# Editing a minibinder for a CooT family nickel-binding protein

The target is a CooT family nickel-binding protein from Bacillota.

Target sequence: MCLANVYKGQEAPENLVLGNVQRIDIQNGQVFLTDLMDRQVVIEGELVSVDLVGNVAIVRETVR

Starting binder sequence: GPPNSPKYLSIILGTFADTLTLIAPSERRYTLILPYKKGMEKMMNKIIRRMFRVFNKIFKGELSEEEIEEEVKELEKMVEEMLNQ

Predicted structure:
């Protein structure tokens, strides 16, 4: 599967950050999520897991 | 002390393979191509989790360049083993 749904914390509809994510970049305490339309969301935090069976990734936001 | 942690880990989710790229503090680039293999998704996830552990150790300053190279070689070995199943 070539796309992932990225959730903040736990996999639940209300926690969805971005769907159809093609690229995940981790730099300087930030997670950059890029979808197939080249739209980008930036999360202050870390990538916790990627599940290729479920096409799910979990990010954890750093507490402000 | 001088900055020494990599600032970059990239995962590109492709139709036929995932590409994982790590840029070390020396700015040396390590690229792992993880081909999709039906029935091996558990091993593919294991390889990705190990890549995360390597990245986190690099970020914390826990690995030398020699140790980074050794970890990447181990990841490459895991991919080869997966493809030979």
């Amino acid at each position: 599967m070539c796309l992932a749904n990225v959730y903040k914390g736990q996999e639940a509809p209300e926690n969805l950050v971005l769907g159809n994510v093609q690229r995940i970049d981790i730099q300087n305490g930030q997670v950059f999520l890029t979808d197939l339309m080249d739209r980008q969301v930036v999360i202050e935090g870390e990538l916790v897991s990627v599940d290729l069976v479920g096409n799910v990734a979990i990010v954890r936001e750093t507490v402000r | 002390g001088p900055p020494n942690s990599p600032k970059y880990l990239s995962i590109i989710l492709g139709t036929f393979a995932d590409t994982l790229t790590l840029i070390a503090p020396s700015e040396r680039r390590y690229t792992l191509i993880l081909p999709y293999k039906k029935g091996m998704e558990k091993m593919m996830n294991k390889i990705i989790r190990r890549m995360f552990r390597v990245f986190n150790k690099i970020f914390k300053g826990e690995l030398s360049e020699e140790e980074i190279e050794e970890e990447v070689k181990e990841l490459e070995k895991m991919v080869e083993e997966m493809l030979n199943q």

All structures here are computed models of binder and target together, and all binding outcomes are predictions rather than measurements.

## G14→L

Does G14→L damage binding to the target? It does: predicted binding falls below that of the reference, meaning the best design so far, which for now is the starting binder.

The binder's G14 sits in a loop, grazing target M1 and C2. With leucine there, the complex cannot be modelled reliably. Glycine needs little room and allows unusual backbone angles, and this loop may depend on either property.

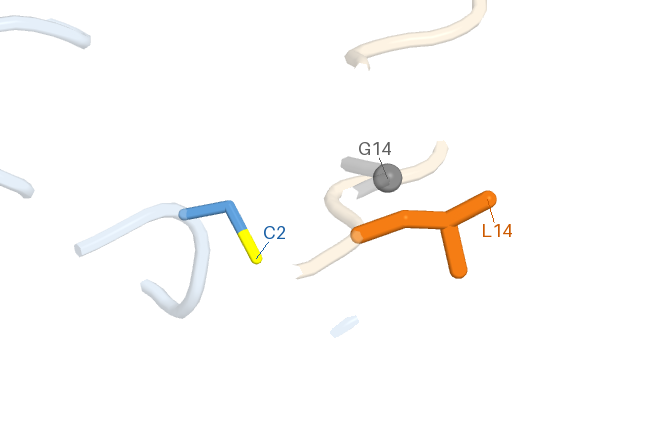
G14→L near target C2, with the old side chain in gray, the new one in orange and the target in blue. Here and below, any dashes link polar atoms that lie close in one sampled model; only those that persist from model to model count as bonds in the text.

## I48→Y and F52→H

Is binding diminished in the variant carrying I48→Y and F52→H? No, it is predicted to be about the same, and the reference stays.

Both positions lie on the binder's first helix. Y48 keeps isoleucine's contact with target L52 and adds V50. F52 lies against target L47 through V50, whereas H52 retains only V48 and S49 but hydrogen-bonds to the V48 backbone. These gains and losses may offset each other.

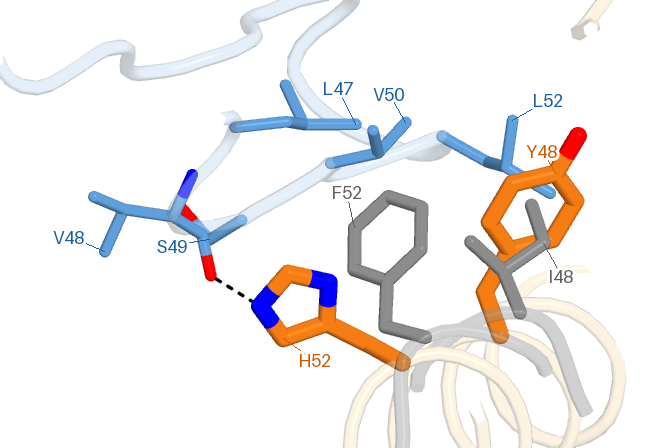
F52→H and I48→Y beside target L47, V48, S49, V50 and L52.

## I11→Q

Does I11→Q disrupt the binder's association with the target? Yes, the predicted disruption is severe.

I11 belongs to the binder's first strand and pairs with target I24 through backbone hydrogen bonding. Glutamine has the same backbone groups, yet the variant finds no convincing placement. The side chain probably matters because branched, nonpolar isoleucine favors a strand shape and suits burial better than a polar amide does.

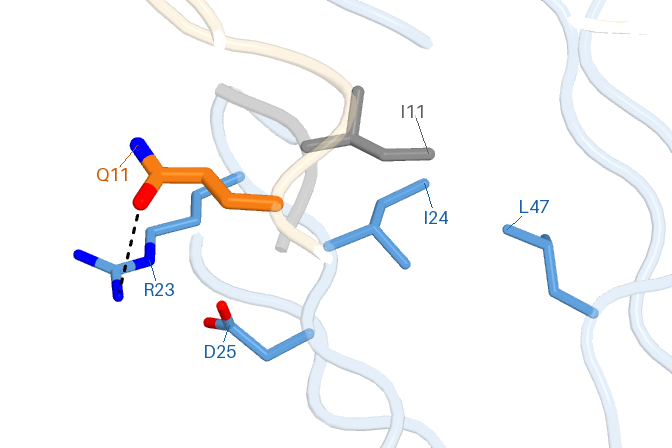
I11→Q with target R23, I24, D25 and L47.

## L9→V and T15→V

Would L9→V with T15→V count as affinity maturation? No, the pair erodes predicted affinity.

The binder's L9 pairs its backbone with target I26 and also rests against that residue, while T15, in a loop, only brushes target C2. The variant's binding geometry is uncertain. Valine may be too short to reach I26 as leucine does, but the effects of the two edits cannot be separated.

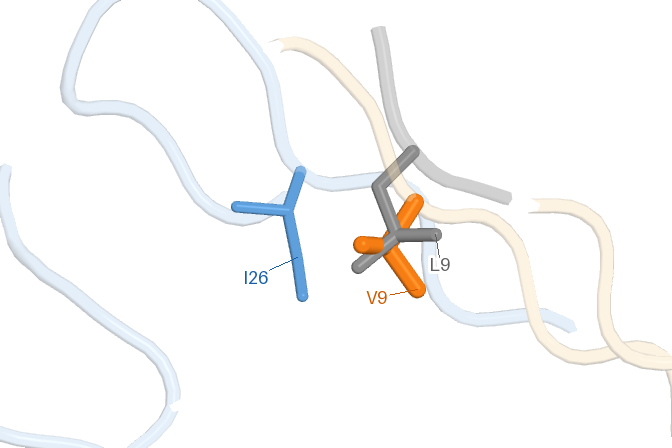
L9→V next to target I26.

## I11→V and L13→Q

Is the variant with I11→V and L13→Q better, worse or the same as the reference? Its predicted binding is far worse.

The binder's L13 continues the strand pairing through target Q22 and nestles against L3, A4 and Q22. Glutamine makes this position polar, while valine trims the binder residue paired with target I24. No dependable complex emerges, and either loss of nonpolar surface could be responsible.

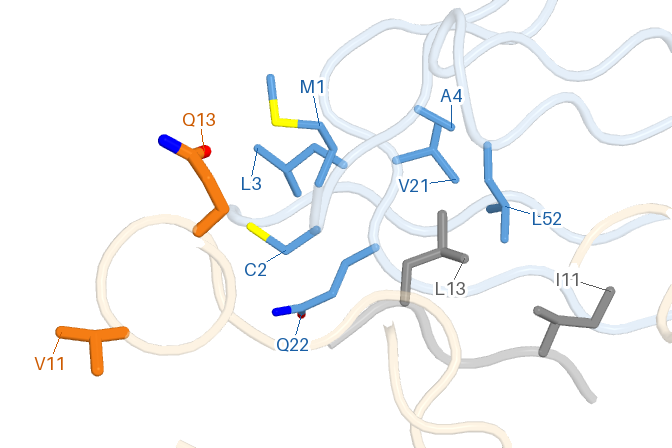
L13→Q and I11→V, laid onto the earlier design's pose, among target M1, C2, L3, A4, V21, Q22 and L52.

## K7→R and L13→E

Is this binder improved by K7→R and L13→E? It appears not; predicted binding worsens sharply.

The binder's K7 is a loop residue at the fringe of target I26, Q27 and N28, and arginine preserves its charge. Glutamate at 13 is more drastic, putting a charge where leucine meets nonpolar target L3 and A4. That makes it the likelier cause, though there is no reliable model of the variant to confirm this.

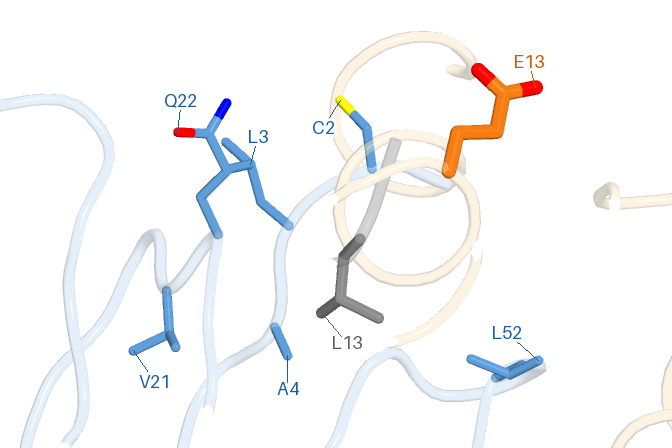
L13→E, overlaid on the earlier design's pose, with target C2, L3, A4, V21, Q22 and L52.

## L9→Y and I12→T

Do L9→Y and I12→T damage binding? They do; binding is expected to suffer.

On the reference's first strand, L9 leans on target I26 and I12 on target R23. The variant has no well-defined position on the target. Tyrosine could crowd I26, or the smaller threonine could cover less of the long R23 side chain.

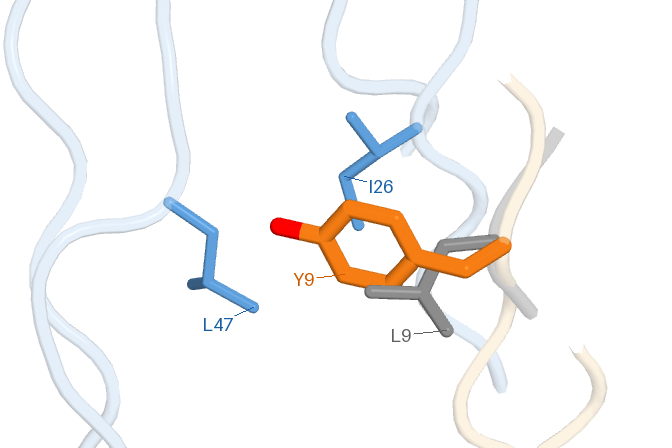
L9→Y beside target I26 and L47.

## G14→H

Is binding diminished in the G14→H variant? Yes, predicted binding is diminished.

Where the binder's glycine lightly touches target M1 and C2, histidine only skims C2, so the added ring gains no substantial contact. Since leucine also fares worse here, the loop seems to prefer glycine's small size or backbone freedom.

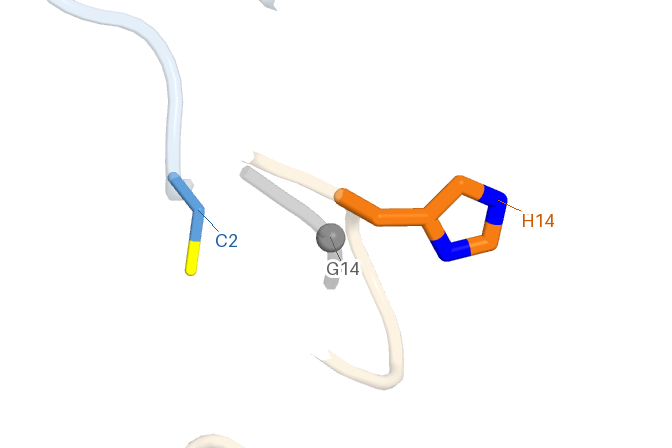
G14→H near target C2.

## G14→D and M44→Y

Do G14→D and M44→Y disrupt association with the target? Yes, the modelled association is badly disrupted.

The binder again loses its loop glycine, and on its first helix a rigid ring replaces the flexible methionine lying against target L52. The variant cannot be placed with confidence. Earlier results make the glycine loss a plausible contributor, but tyrosine may also fit poorly.

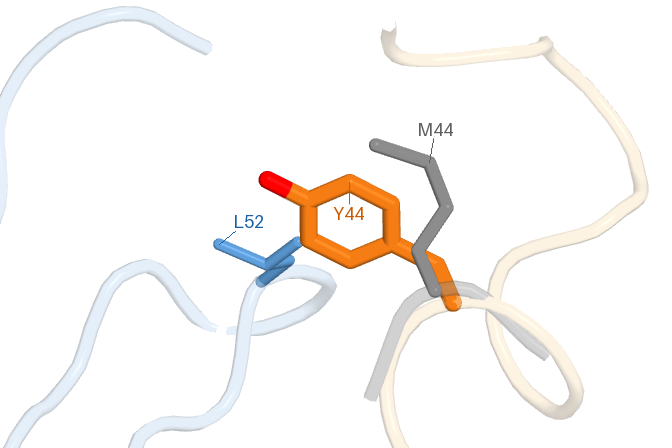
M44→Y, laid onto the earlier design's pose, beside target L52.

## T15→P and R49→N

Would T15→P with R49→N be considered affinity-maturing? Yes, predicted affinity rises greatly, and this variant becomes the reference.

The binder's R49, on the first helix, has no consistent partner on the target, whereas the shorter N49 hydrogen-bonds to the backbone of target V50. In the loop, P15 exchanges threonine's faint contact with target C2 for an equally faint one with M1. The new hydrogen bond is an attractive explanation, but proline may also help by stiffening the loop.

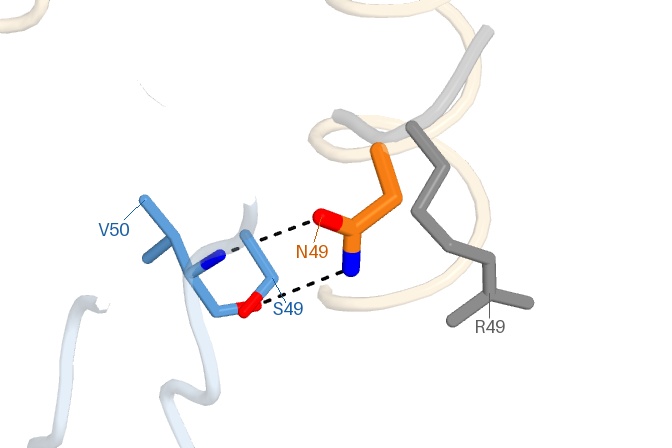
R49→N alongside target S49 and V50.

## I11→Q and L13→T

Does the variant with I11→Q and L13→T bind better, worse or the same as the new reference? Far worse, according to the prediction.

Both strand positions, which pair with target I24 and Q22 respectively, become polar, and no trustworthy complex results. I11→Q alone is very harmful in the starting binder, so this outcome says little about threonine itself.

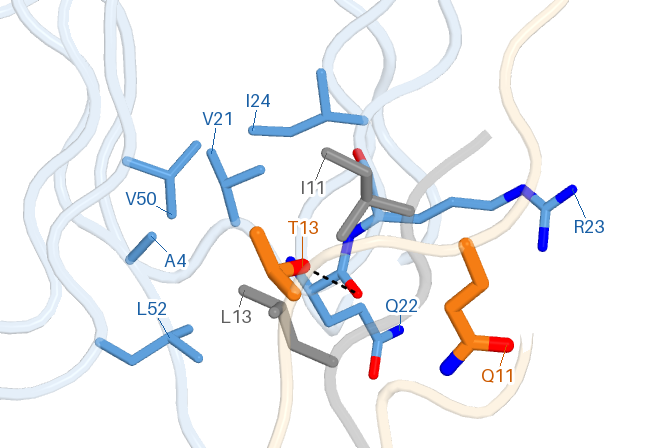
L13→T and I11→Q with target A4, V21, Q22, R23, I24, V50 and L52.

## E41→K

Is the binder improved by E41→K? It appears not; predicted binding hardly changes, and the edit is not kept here.

Glutamate and lysine both lie against target V53 from this position on the first helix. Elsewhere, binder L13 gains contact with target L3, while binder M44 loses target L52. Tolerance of a charge reversal suggests that the side chain's carbon stem matters more than its tip.

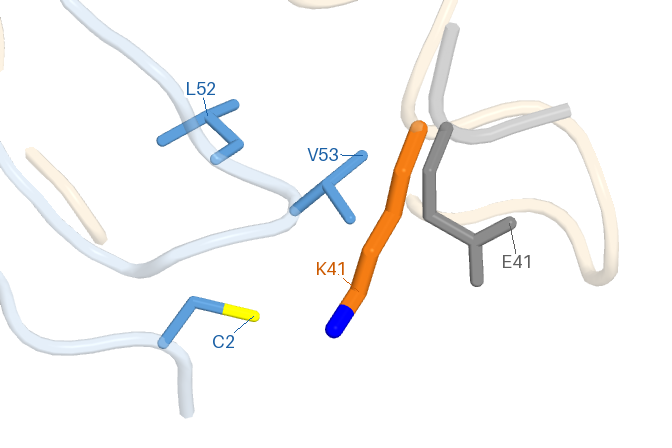
E41→K with target C2, L52 and V53.

## I11→N

Does I11→N damage binding to the target? It does, and the predicted loss is large.

As with glutamine, an amide replaces the isoleucine paired with target I24, and the binder's placement becomes uncertain. Amides of two different lengths both fare badly, which points to lost nonpolar character or weaker strand preference more than to size.

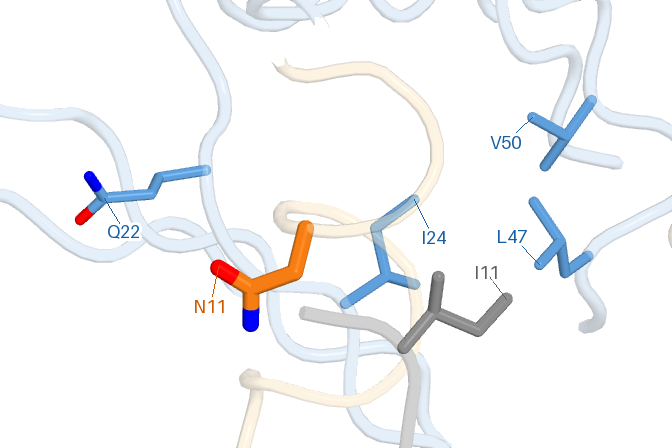
I11→N, overlaid on the earlier design's pose, with target Q22, I24, L47 and V50.

## F55→K

Is binding diminished in the F55→K variant? Yes, it is predicted to be greatly diminished.

The binder's F55 reaches from the first helix to target I26, which binder L9 also contacts from the strand. Lysine yields no reliable bound structure. A flexible, charged side chain is probably a poor substitute for an aromatic ring over this hydrophobic spot.

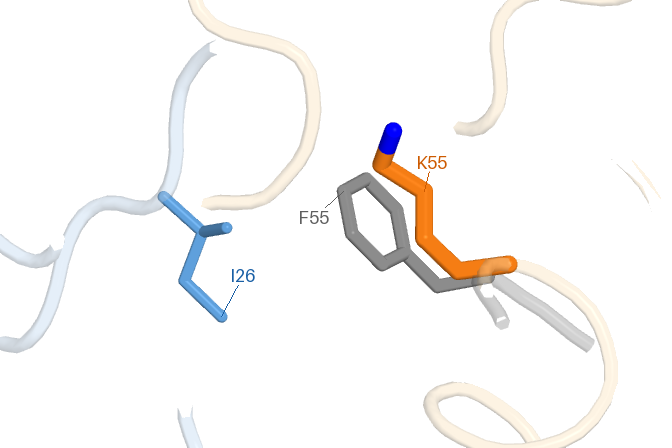
F55→K next to target I26.

## E41→D

Does E41→D disrupt the binder's association with the target? Yes, the computed association is weaker.

Aspartate keeps the charge but is one carbon shorter, and it only grazes target V53 where glutamate sits firmly against it. Together with the neutral result for lysine, this suggests that binder position 41 needs reach.

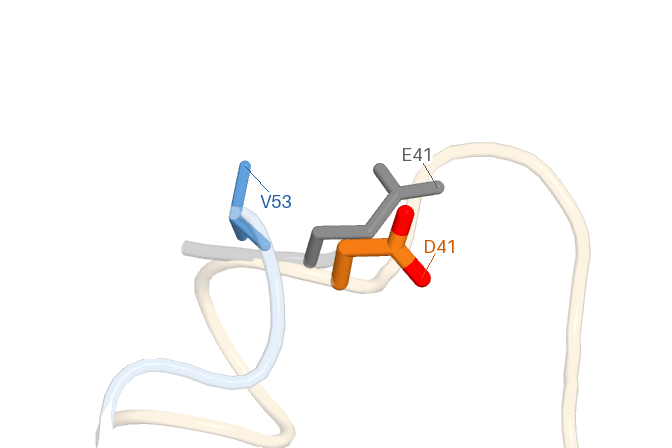
E41→D near target V53.

## D18→V

Would D18→V be considered an affinity-maturing edit? Yes, predicted affinity improves, and V18 joins P15 and N49 in the reference.

On the binder's second strand, D18 makes glancing contact with target M1 and L52, and valine just brushes L52. The gains appear elsewhere: binder L13 now meets target C2 and L3, and binder Y36 meets C2. Removing a charge beside these nonpolar residues may let the target's N-terminus settle closer.

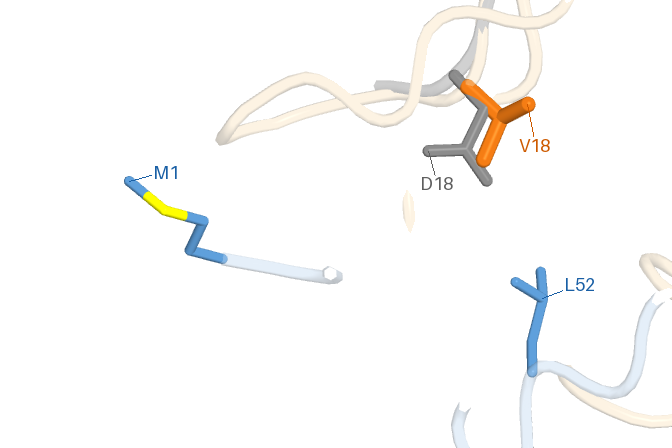
D18→V with target M1 and L52.

## E41→K and F52→I

Is the variant with E41→K and F52→I better, worse or the same as the reference? It is predicted to bind far better, and both edits are carried forward.

The binder's K41 lies against target L52 and V53, whereas E41 in the outgoing reference scarcely reaches V53. I52 contacts target L47, S49 and V50, just as phenylalanine does. Binder N56 gains a hydrogen bond to the target L47 backbone, and binder N49 and P15 settle against target S49 and M1 respectively, although binder I11 loses its packing against target I24.

The smaller isoleucine may let the helix seat more closely. E41→K alone is neutral in an earlier reference, which hints at a role for F52→I, but the gain could require both.

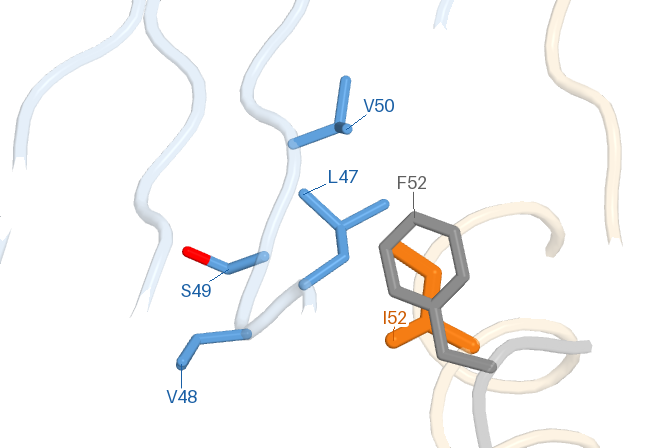
F52→I beside target L47, V48, S49 and V50.

## I11→W and N45→H

Is this binder improved by I11→W and N45→H? It appears not; predicted binding is much worse.

The binder's W11 keeps the backbone pairing with target I24 and presses against I24 and L47. H45, however, merely grazes target V50, giving up asparagine's hydrogen bonds to D51 and the L52 backbone. Binder I52 gains target V48, but binder L13 and P15 lose their packing on target M1 through L3. Tryptophan's bulk may shift the binder, the lost hydrogen bonds may be costly, or both.

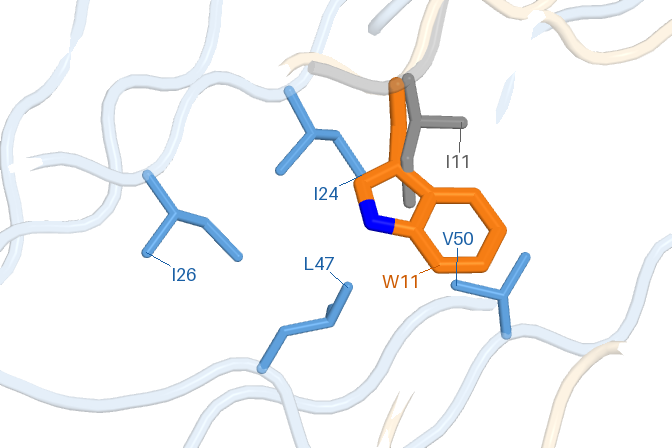
I11→W among target I24, I26, L47 and V50.

## S10→Q and N45→V

Do S10→Q and N45→V damage binding? They don't; predicted binding holds about steady, and the reference is unchanged.

The binder's Q10 hydrogen-bonds to target D25 as serine does and adds contact with R23. V45 loses asparagine's hydrogen bonds but rests against target D51 and L52. Binder L13 gains target L52 as binder M44 loses it, and binder Y8 drops its hydrogen bond to target R23. Added packing may compensate, so N45's hydrogen bonds seem replaceable, at least alongside Q10.

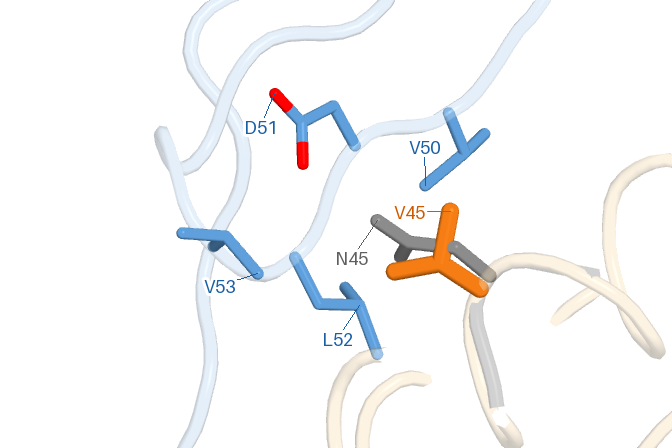
N45→V with target V50, D51, L52 and V53.

## What this target wants from a binder

The best design in the series carries T15→P, D18→V, E41→K, R49→N and F52→I. It is predicted to bind far better than the start, with a confidently modelled interface.

Final binder sequence: GPPNSPKYLSIILGPFAVTLTLIAPSERRYTLILPYKKGMKKMMNKIINRMIRVFNKIFKGELSEEEIEEEVKELEKMVEEMLNQ

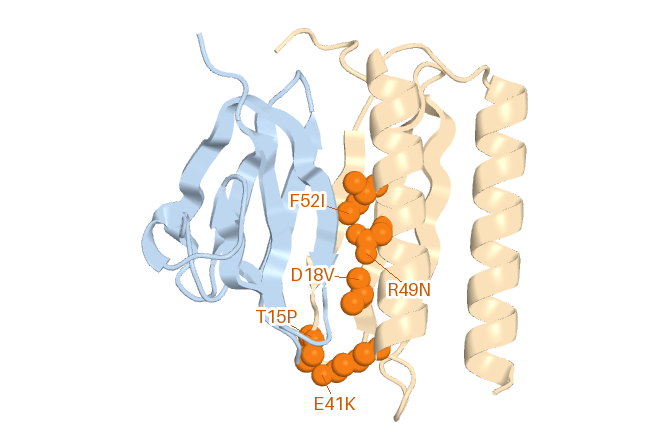
The whole final complex, with the target in pale blue, the binder in pale orange and the side chains that differ from the start as orange spheres.

The predictions favor a binder strand whose L9, I11 and L13 pair with the backbone of target I26, I24 and Q22. Medium-sized nonpolar side chains suit these positions, most clearly at 11, since 9 and 13 are never edited alone. Between and beside them, binder Y8 and S10 offer hydrogen bonds to target D25, and I12 covers target R23.

They also favor a helix along target L47 through V53, with hydrophobic binder M44, I48 and I52 for packing, a long side chain at 41, and asparagines at 49 and 56 to bond with the target backbone. Position 45 appears to accept asparagine or valine, while F55 supplies a nonpolar ring over target I26. Near the target's N-terminus, the preferred binder combination is G14, P15 and V18.

The predictions argue against polar side chains at binder position 11 and probably 13, lysine at 55, a short aspartate at 41, and larger residues in place of G14.